Reshaping a nanobody against a fungal A/B barrel protein

The target is a stress-response A/B barrel domain-containing protein from Sordariomycetes, possibly just one domain of it: MAFTRIGLIALADDVKRDEAITRFSNFANDCKKEDGQTYIVASKASKCQVLTDVPGSQPWTVVYEITFANEADMEYYQTKDPIYQELMRQAAEGKATGFIAVSATGF

The starting binder is a nanobody: QVQLVESGGGLVQAGGSLRLSCAASGFTFRLNVMAWYRQAPGKEREWVAAIMNDGDSTKYADSVKGRFTISRDNAKNTVYLQMNSLKPEDTAVYYCYVLQPRPYWGQGTQVTVSA

Predicted complex (target, then binder):
């Protein structure tokens, strides 16, 4: 059963936005487990435009989609993958002003 | 509701140590990067340290490297900042921080380092 992770990031700086799009688009090739094997089935990212603006929403500029073969691989991504951990560290340093992710099965 | 509550601040002489704590609730703590910021009087809030949700990956501002250690306890939803070899320029209000989905800050805890 495939798990799809969809996320939004608020990056106002165009250079940082485009770098994030490139990084997230390459996760299927770049993200590896400790044995050096890839585990992400597919990944893609793009610029996005906010269509509905409600209180508490952020000025989202990046959308991404990552497909995992199972829930254990998504858990590895969230808690162990060094590439993802470094990007989240950069967001926590103030390079992003918004970050949210959801997951779904059958997507 | 995201809530971040800092504690452990106080007055200490230069060269001394303090340990700050931040109790967190209202979000999935184990899946989020946690950070500390500080704000000295009359200055902008600045980033100090971050710790990844893997518990091992940390990063520090150059001004505190080697002196401060960030850590977390996911079972207690708590992040810590061990501050050693304190200097007067470390005097600031220290804030716990999470981005979920937007920046959230605690109320802060005052650290005052006397010469």
């Amino acid at each position: 059963m495939a798990f799809t992770r969809i996320g939004l990031i608020a990056l106002a700086d165009d250079v940082k936005r485009d770098e994030a799009i490139t990084r997230f688009s390459n996760f299927a090739n770049d993200c590896k487990k400790e044995d050096g094997q890839t585990y992400i089935v597919a990944s893609k990212a793009s610029k996005c435009q906010v269509l509905t603006d409600v209180p508490g929403s952020q000025p989202w500029t990046v959308v991404y989609e990552i497909t995992f073969a199972n829930e254990a691989d998504m858990e590895y991504y969230q808690t162990k993958d060094p590439i993802y951990q470094e990007l989240m560290r950069q967001a926590a340093e103030g390079k992003a002003t918004g970050f949210i992710a959801v997951s779904a099965t059958g997507f | 509701q995201v809530q971040l509550v800092e504690s452990g601040g106080g007055l200490v002489q230069a060269g001394g140590s303090l340990r700050l704590s931040c109790a967190a609730s209202g979000f999935t703590f184990r899946l989020n990067v946690m950070a500390w910021y500080r704000q000295a009087p009359g200055k902008e809030r600045e980033w100090v340290a971050a710790i990844m949700n893997d518990g091992d990956s940390t990063k520090y501002a150059d001004s505190v490297k080697g002196r401060f250690t960030i850590s977390r306890d996911n079972a207690k939803n708590t992040v810590y900042l061990q501050m050693n070899s304190l200097k007067p320029e470390d005097t600031a209000v220290y804030y716990c921080y999470v981005l979920q989905p937007r920046p959230y800050w605690g109320q802060g805890t005052q650290v005052t380092v006397s010469a």

Residues are numbered sequentially along each chain, not by an antibody scheme. Every structure and binding effect here is computed, and none is measured.

The site has a helical part, running from target Glu75 to Glu93, and a strand, target Thr97 to Ile100, with target Gln58 and Trp60 on a neighbouring loop. The nanobody's CDR1, CDR2 and framework meet the helices, while CDR3 reaches the strand and loop. Each candidate is made from the best design so far, the parent sequence, and compared with it.

The interaction made by the p.Asn53Ala/p.Tyr97Ile variant is predicted to lose strength against the parent sequence. In the parent, CDR2 Asn53 hydrogen-bonds to target Gln85 and the backbone of target Gln78, and CDR3 Tyr97 rests on target Ala92. The candidate has no reliable pose, so we cannot tell which swap matters.

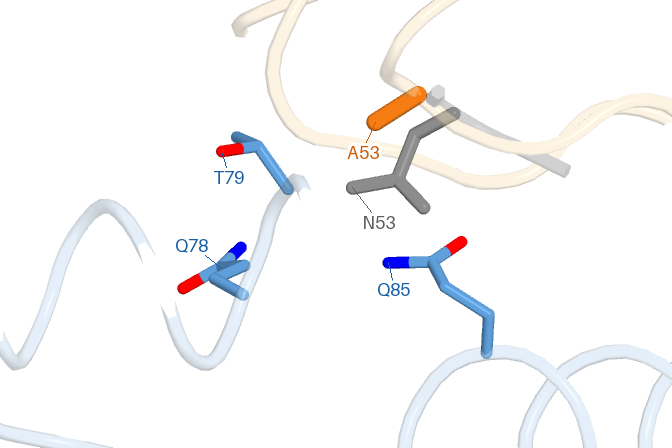
The p.Asn53Ala swap near target Gln78, Thr79 and Gln85, with the old side chain gray, the new one orange and target residues blue. Each close-up shows one of several predicted models, with close polar atoms joined by dashes; the discussion ignores those that don't recur across predictions.

According to the prediction, p.Asn53Pro/p.Pro101Tyr makes the binder better at holding the target. Pro53 trades the asparagine's hydrogen bonds for packing against target Thr79 and Met88. In CDR3, Tyr101 keeps the proline's contact with target Trp60 and its backbone bond to target Phe99, but leaves target Ile100. Binder Gln100 adds another backbone bond to Phe99, while binder Met52 and Arg102 let go of target Met88 and Gln58, respectively. Closer pairing with the strand may help, though neither swap can be credited alone. Both enter the parent sequence.

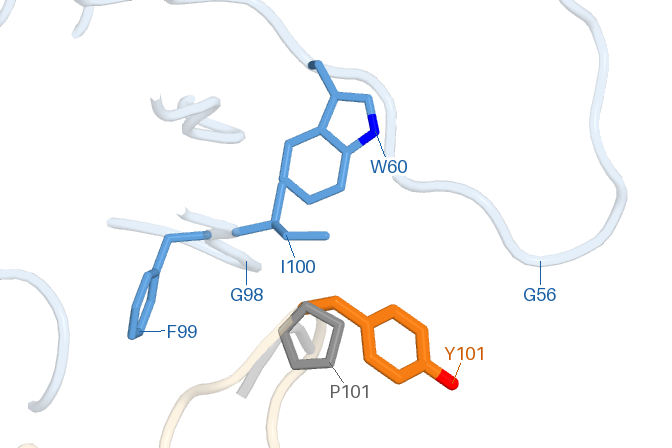
The p.Pro101Tyr swap with target Gly56, Trp60, Gly98, Phe99 and Ile100.

Bearing p.Arg30Leu/p.Gln100Leu, the binder is expected to bind the target much less strongly, and the model cannot place it with confidence. Leucine cannot replace the salt bridge from CDR1 Arg30 to target Glu75, whereas CDR3 Gln100 bonds to target Phe99 through its backbone, which leucine shares. That makes the lost charge the likelier cause.

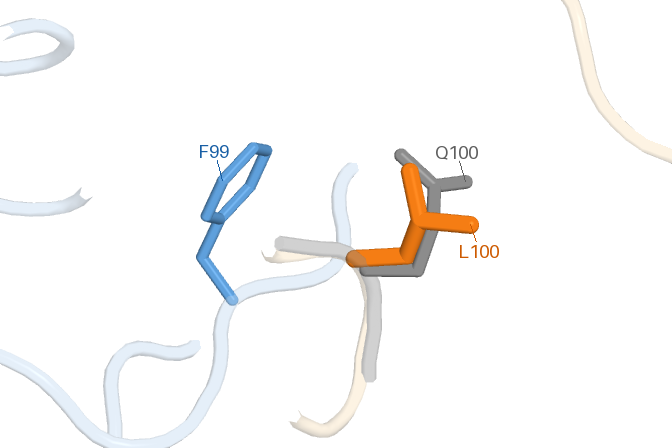
The p.Gln100Leu swap beside target Phe99.

Introduced together, p.Val33Trp/p.Leu99Asp give a predicted affinity that is badly compromised, with no dependable pose. CDR1 Val33 normally lies against target Met88, and CDR3 Leu99 nestles among target Ala91, Ala96, Thr97, Gly98 and Phe99. Tryptophan may be too bulky for the first spot, and burying a carboxylate in the second would probably be costly.

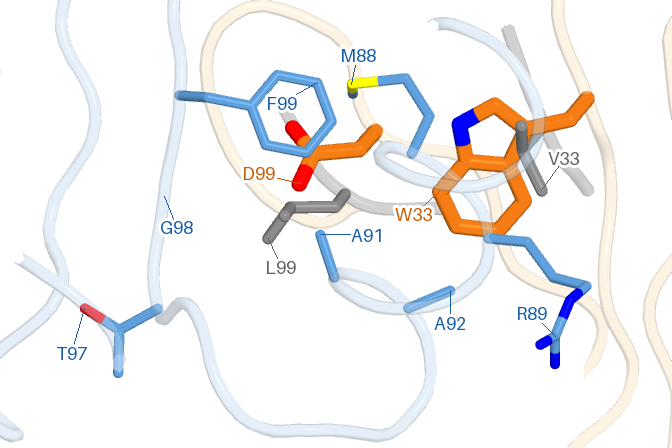
The p.Val33Trp/p.Leu99Asp swaps with target Met88, Arg89, Ala91, Ala92, Thr97, Gly98 and Phe99.

With p.Pro103Ser, the modelled binder grips the target about the same. CDR3 Pro103 leans on target Thr97 and serine only grazes it, so this contact seems to contribute little. The parent sequence stays.

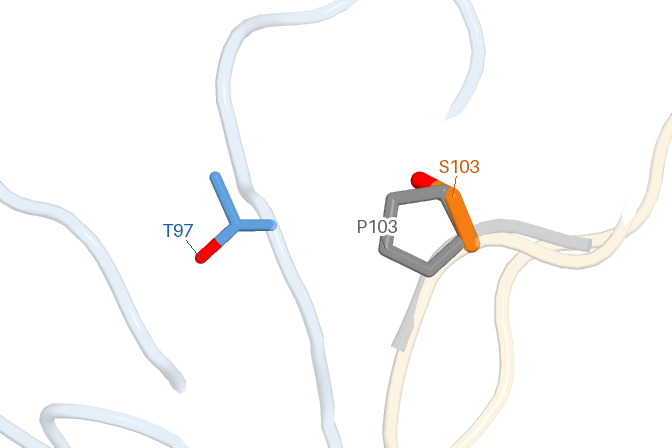
The p.Pro103Ser swap beside target Thr97.

Carrying p.Gln100Leu alone, the binder forms a predicted interaction that matches that of the parent sequence, which is retained. The backbone bond to target Phe99 survives, although binder Pro53 slips off target Thr79. This points to p.Arg30Leu as the trouble in the earlier pair.

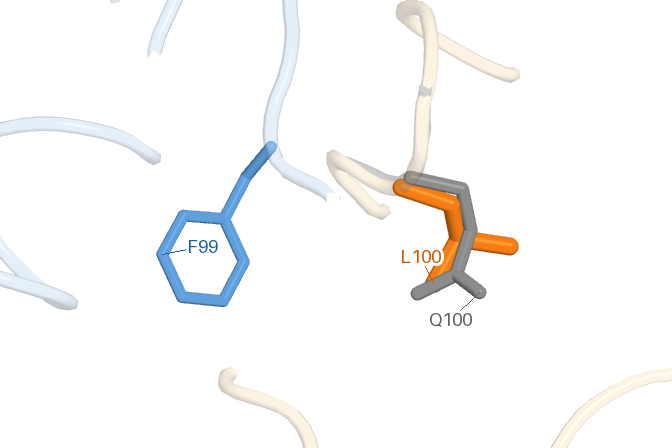
The p.Gln100Leu swap next to target Phe99.

The interaction made by the p.Val33Ala/p.Gln100Leu variant is computed to keep the strength of the parent sequence. Ala33 still reaches target Met88, binder Met52 regains its contact there, and position 100 and Pro53 behave as with the leucine alone. Position 33 apparently tolerates a smaller side chain, but neither swap is kept.

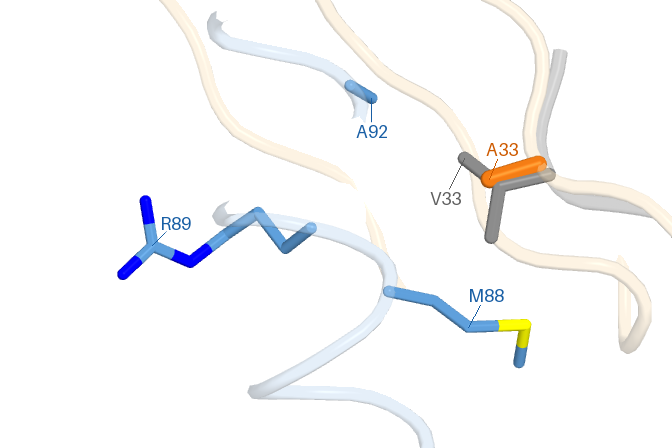
The p.Val33Ala swap with target Met88, Arg89 and Ala92.

By the prediction, p.Met52Phe/p.Tyr101Arg makes the binder far worse at holding the target. In the parent, CDR2 Met52 lies along target Gln85 and Arg89, and Tyr101 against target Trp60. A rigid ring could crowd the helix, or a positive charge could be unwelcome at 101; with no settled pose, both remain guesses.

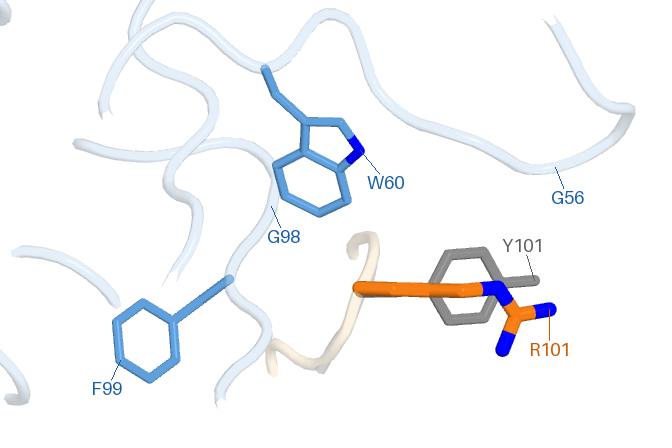
The p.Tyr101Arg swap with target Gly56, Trp60, Gly98 and Phe99.

Bearing p.Pro103Leu, the binder is predicted to bind much less strongly, and its placement becomes uncertain. Since serine is tolerated here, losing the proline ring beside target Thr97 is an unlikely explanation. The longer leucine may not fit, or may disturb CDR3.

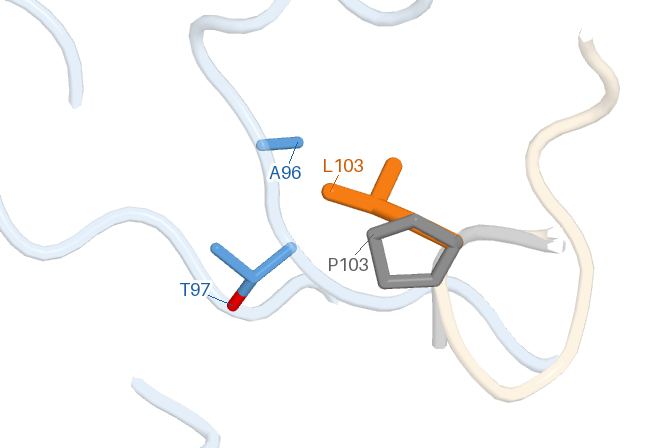
The p.Pro103Leu swap with target Ala96 and Thr97.

Introduced into the binder, p.Val33Ala/p.Pro103Val give a computed affinity that is conserved. Ala33 stays on target Met88, and Val103 stays on target Thr97, consistent with room for a compact residue. Binder Met52 picks up target Met88, and Tyr101 picks up target Gln58. Binder Tyr97 bonds to the backbone of target Ala91 as Leu99 moves off that residue. The shuffle brings no net gain, and the parent sequence stands.

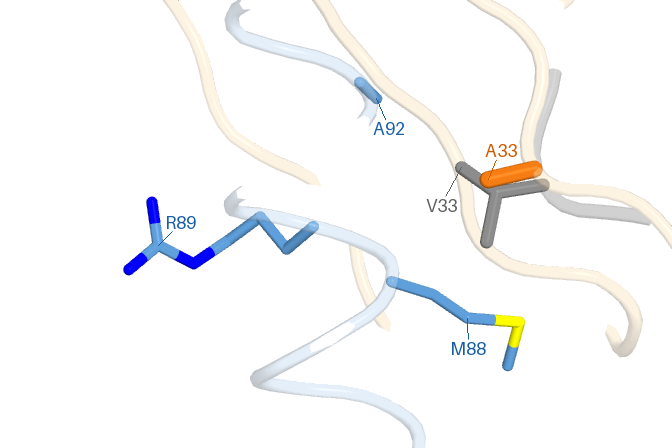
The p.Val33Ala swap among target Met88, Arg89 and Ala92.

With p.Tyr101Asp, the binder is expected to grip the target far better. The tyrosine's contact with target Trp60 and backbone bond to target Phe99 give way to packing on target Ile100 and a hydrogen bond from Asp101's backbone to target Gln58. A shorter side chain may let CDR3 settle closer to this loop, but no salt bridge appears, and the contacts hardly explain so large a gain. The swap joins the parent sequence.

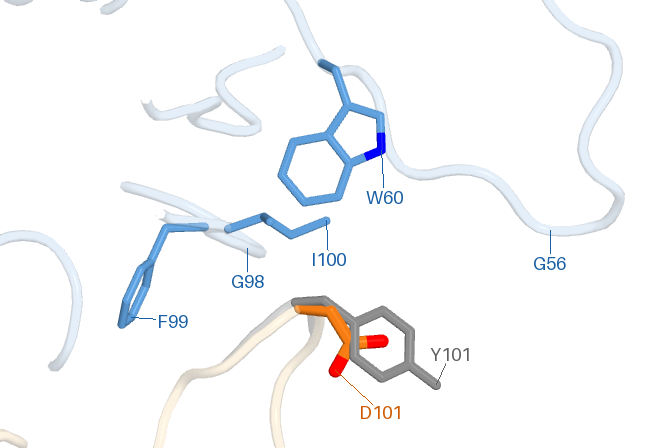
The p.Tyr101Asp swap with target Gly56, Trp60, Gly98, Phe99 and Ile100.

Carrying p.Asp56Ser/p.Tyr97Phe, the binder forms a modelled interaction that is weaker than that of the parent sequence. CDR2 position 56 makes no lasting contact as either residue, and Phe97 rests on target Ala92 as tyrosine does. Binder Pro53 shifts from target Met88 to Gln85, and binder Val33 loses target Ala92. These small movements leave the cause unclear.

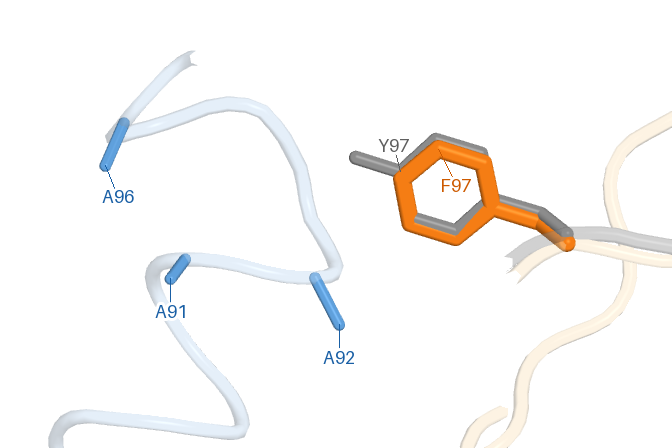
The p.Tyr97Phe swap with target Ala91, Ala92 and Ala96.

The interaction made by the p.Met52Gly/p.Tyr97Met variant is predicted to gain strength over the parent sequence. Gly52 gives up the methionine's packing on target Gln85 and Arg89, merely brushing Gln85, while Met97 stays on target Ala92. Binder Val33 moves from Ala92 to Arg89, which binder Lys59 leaves. Binder Pro53 reaches Gln85, and framework Tyr37 gains a bond to the backbone of target Gly94. Less bulk at 52 and more flexibility at 97 may let the helix seat better, though their shares are unknown. Both are carried forward.

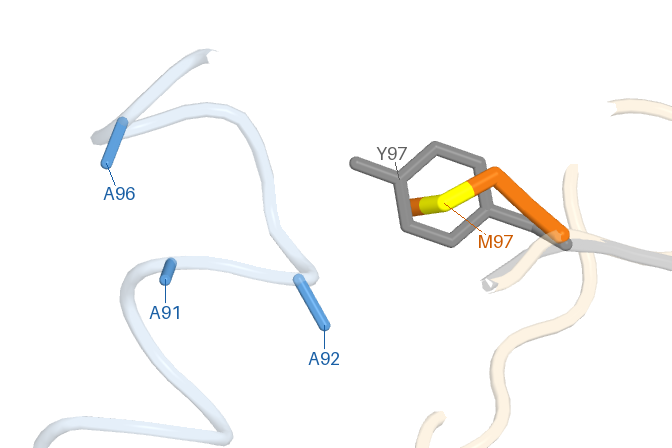
The p.Tyr97Met swap with target Ala91, Ala92 and Ala96.

According to the prediction, p.Ser57Asp/p.Asp101Ser makes the binder worse at holding the target. In CDR2, Asp57 turns the serine's hydrogen bond with target Arg89 into a salt bridge, but binder Lys59 also comes up against that arginine, like charge to like. In this parent, Asp101 again touches target Trp60 and bonds to target Phe99, alongside its Gln58 and Ile100 contacts; serine keeps all but Trp60. Repulsion or the loss of Asp101 may outweigh the new bridge.

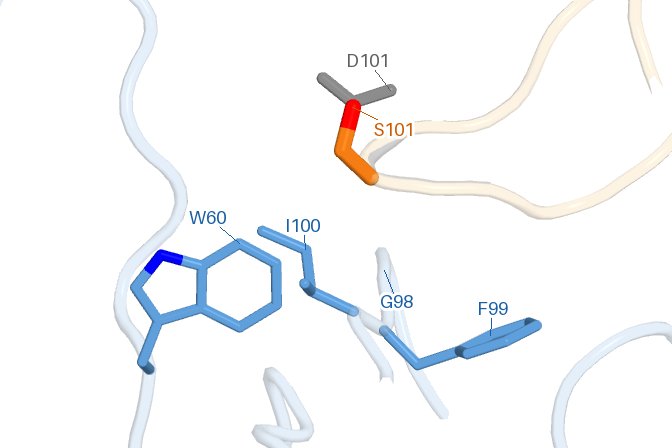
The p.Asp101Ser swap with target Trp60, Gly98, Phe99 and Ile100.

Bearing p.Pro53Ser, the binder is computed to bind with unchanged strength. Proline's packing on target Thr79 and Gln85 is replaced by a hydrogen bond from the serine's backbone to Gln85, apparently an even trade. Proline stays.

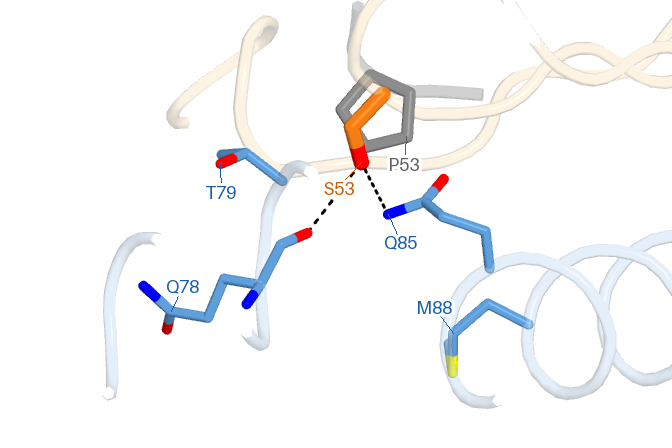
The p.Pro53Ser swap with target Gln78, Thr79, Gln85 and Met88.

Introduced into the binder, p.Ser57Gly leaves the predicted affinity much as it is. Glycine still hydrogen-bonds to target Arg89, using its backbone, so the serine hydroxyl seems dispensable. The parent sequence is unchanged.

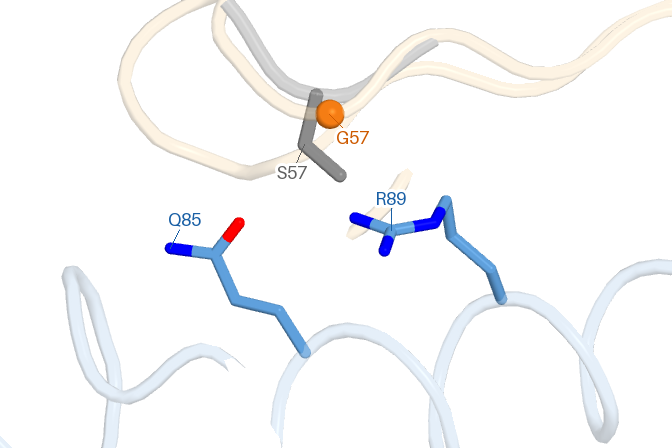
The p.Ser57Gly swap with target Gln85 and Arg89.

With p.Leu31Glu/p.Ser57Tyr, the modelled binder grips the target far worse and finds no convincing pose. Glutamate puts a charge where CDR1 Leu31 lies against target Gln78, and tyrosine puts a large ring where Ser57 bonds to target Arg89. Either could be responsible.

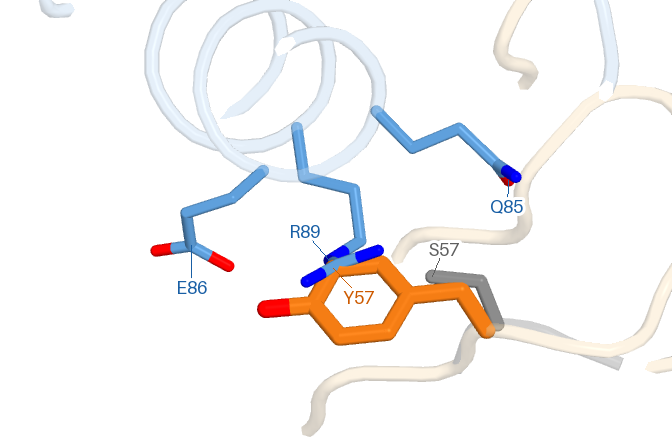
The p.Ser57Tyr swap, laid onto the earlier design's pose, with target Gln85, Glu86 and Arg89.

Carrying p.Pro53Asn/p.Leu99Phe, the binder forms a predicted interaction that is much weaker than that of the parent sequence, and no pose can be trusted. Pro53, on target Thr79 and Gln85, reverts to a residue the starting binder accommodates. Suspicion therefore falls more on Phe99 of the binder, whose ring may overfill the leucine's niche between target Ala91 and the strand, though this swap is never tested alone.

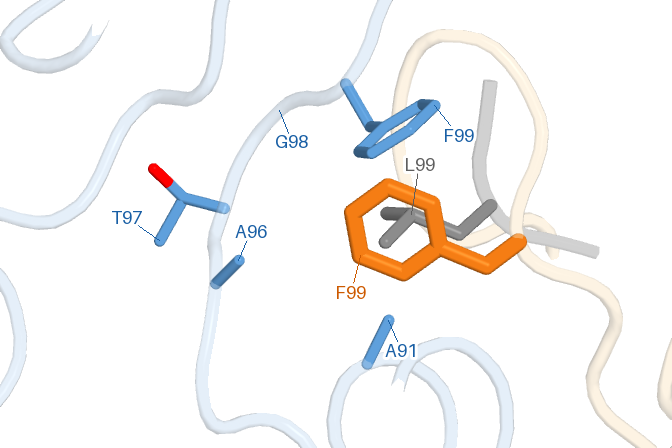
The p.Leu99Phe swap with target Ala91, Ala96, Thr97, Gly98 and Phe99.

The best design overall carries p.Met52Gly/p.Asn53Pro/p.Tyr97Met/p.Pro101Asp relative to the start, and is predicted to bind far better, with a confidently modelled interface: QVQLVESGGGLVQAGGSLRLSCAASGFTFRLNVMAWYRQAPGKEREWVAAIGPDGDSTKYADSVKGRFTISRDNAKNTVYLQMNSLKPEDTAVYYCMVLQDRPYWGQGTQVTVSA

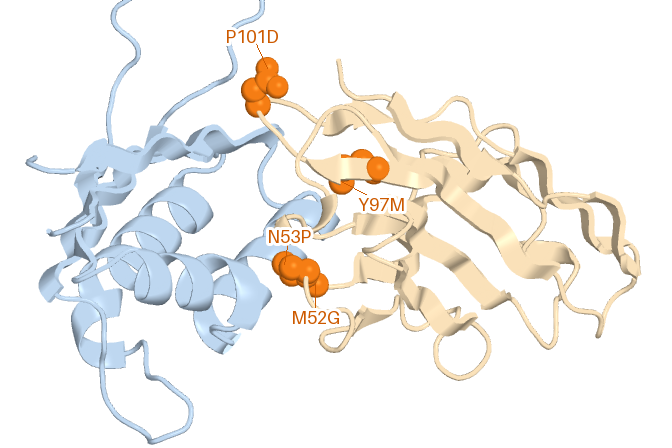
The whole final complex, with the target pale blue, the binder pale orange and the side chains that differ from the start as orange spheres.

Along the target's strand, the predictions favor a CDR3 that pairs its backbone with target Phe99 through positions 100 and 101 and keeps Leu99 tucked beside it. Aspartate at 101, by target Gln58, Trp60 and Ile100, gives the clearest single gain. Position 100 accepts glutamine or leucine, and 103 suits something compact.

Along the helices, they favor binder Arg30 opposite target Glu75, Leu31 on target Gln78, a small nonpolar residue at 33 on target Met88, and Gly52 combined with Met97. Proline or serine serves at 53, and serine or glycine at 57. The best design also has framework Tyr37 bonding to the backbone of target Ala92 to Gly94 and Trp47 resting on target Glu93, with salt bridges from binder Asp54 to target Lys80 and binder Lys59 to Glu93, none of them probed by a swap.

The predictions argue against leucine at 103 and, less firmly because these swaps come in pairs, against large rings at 33, 52, 57 or 99, acids at 31 or 99, arginine at 101 and losing Arg30. On the whole they favor modest side chains that appear to let the two backbones come close.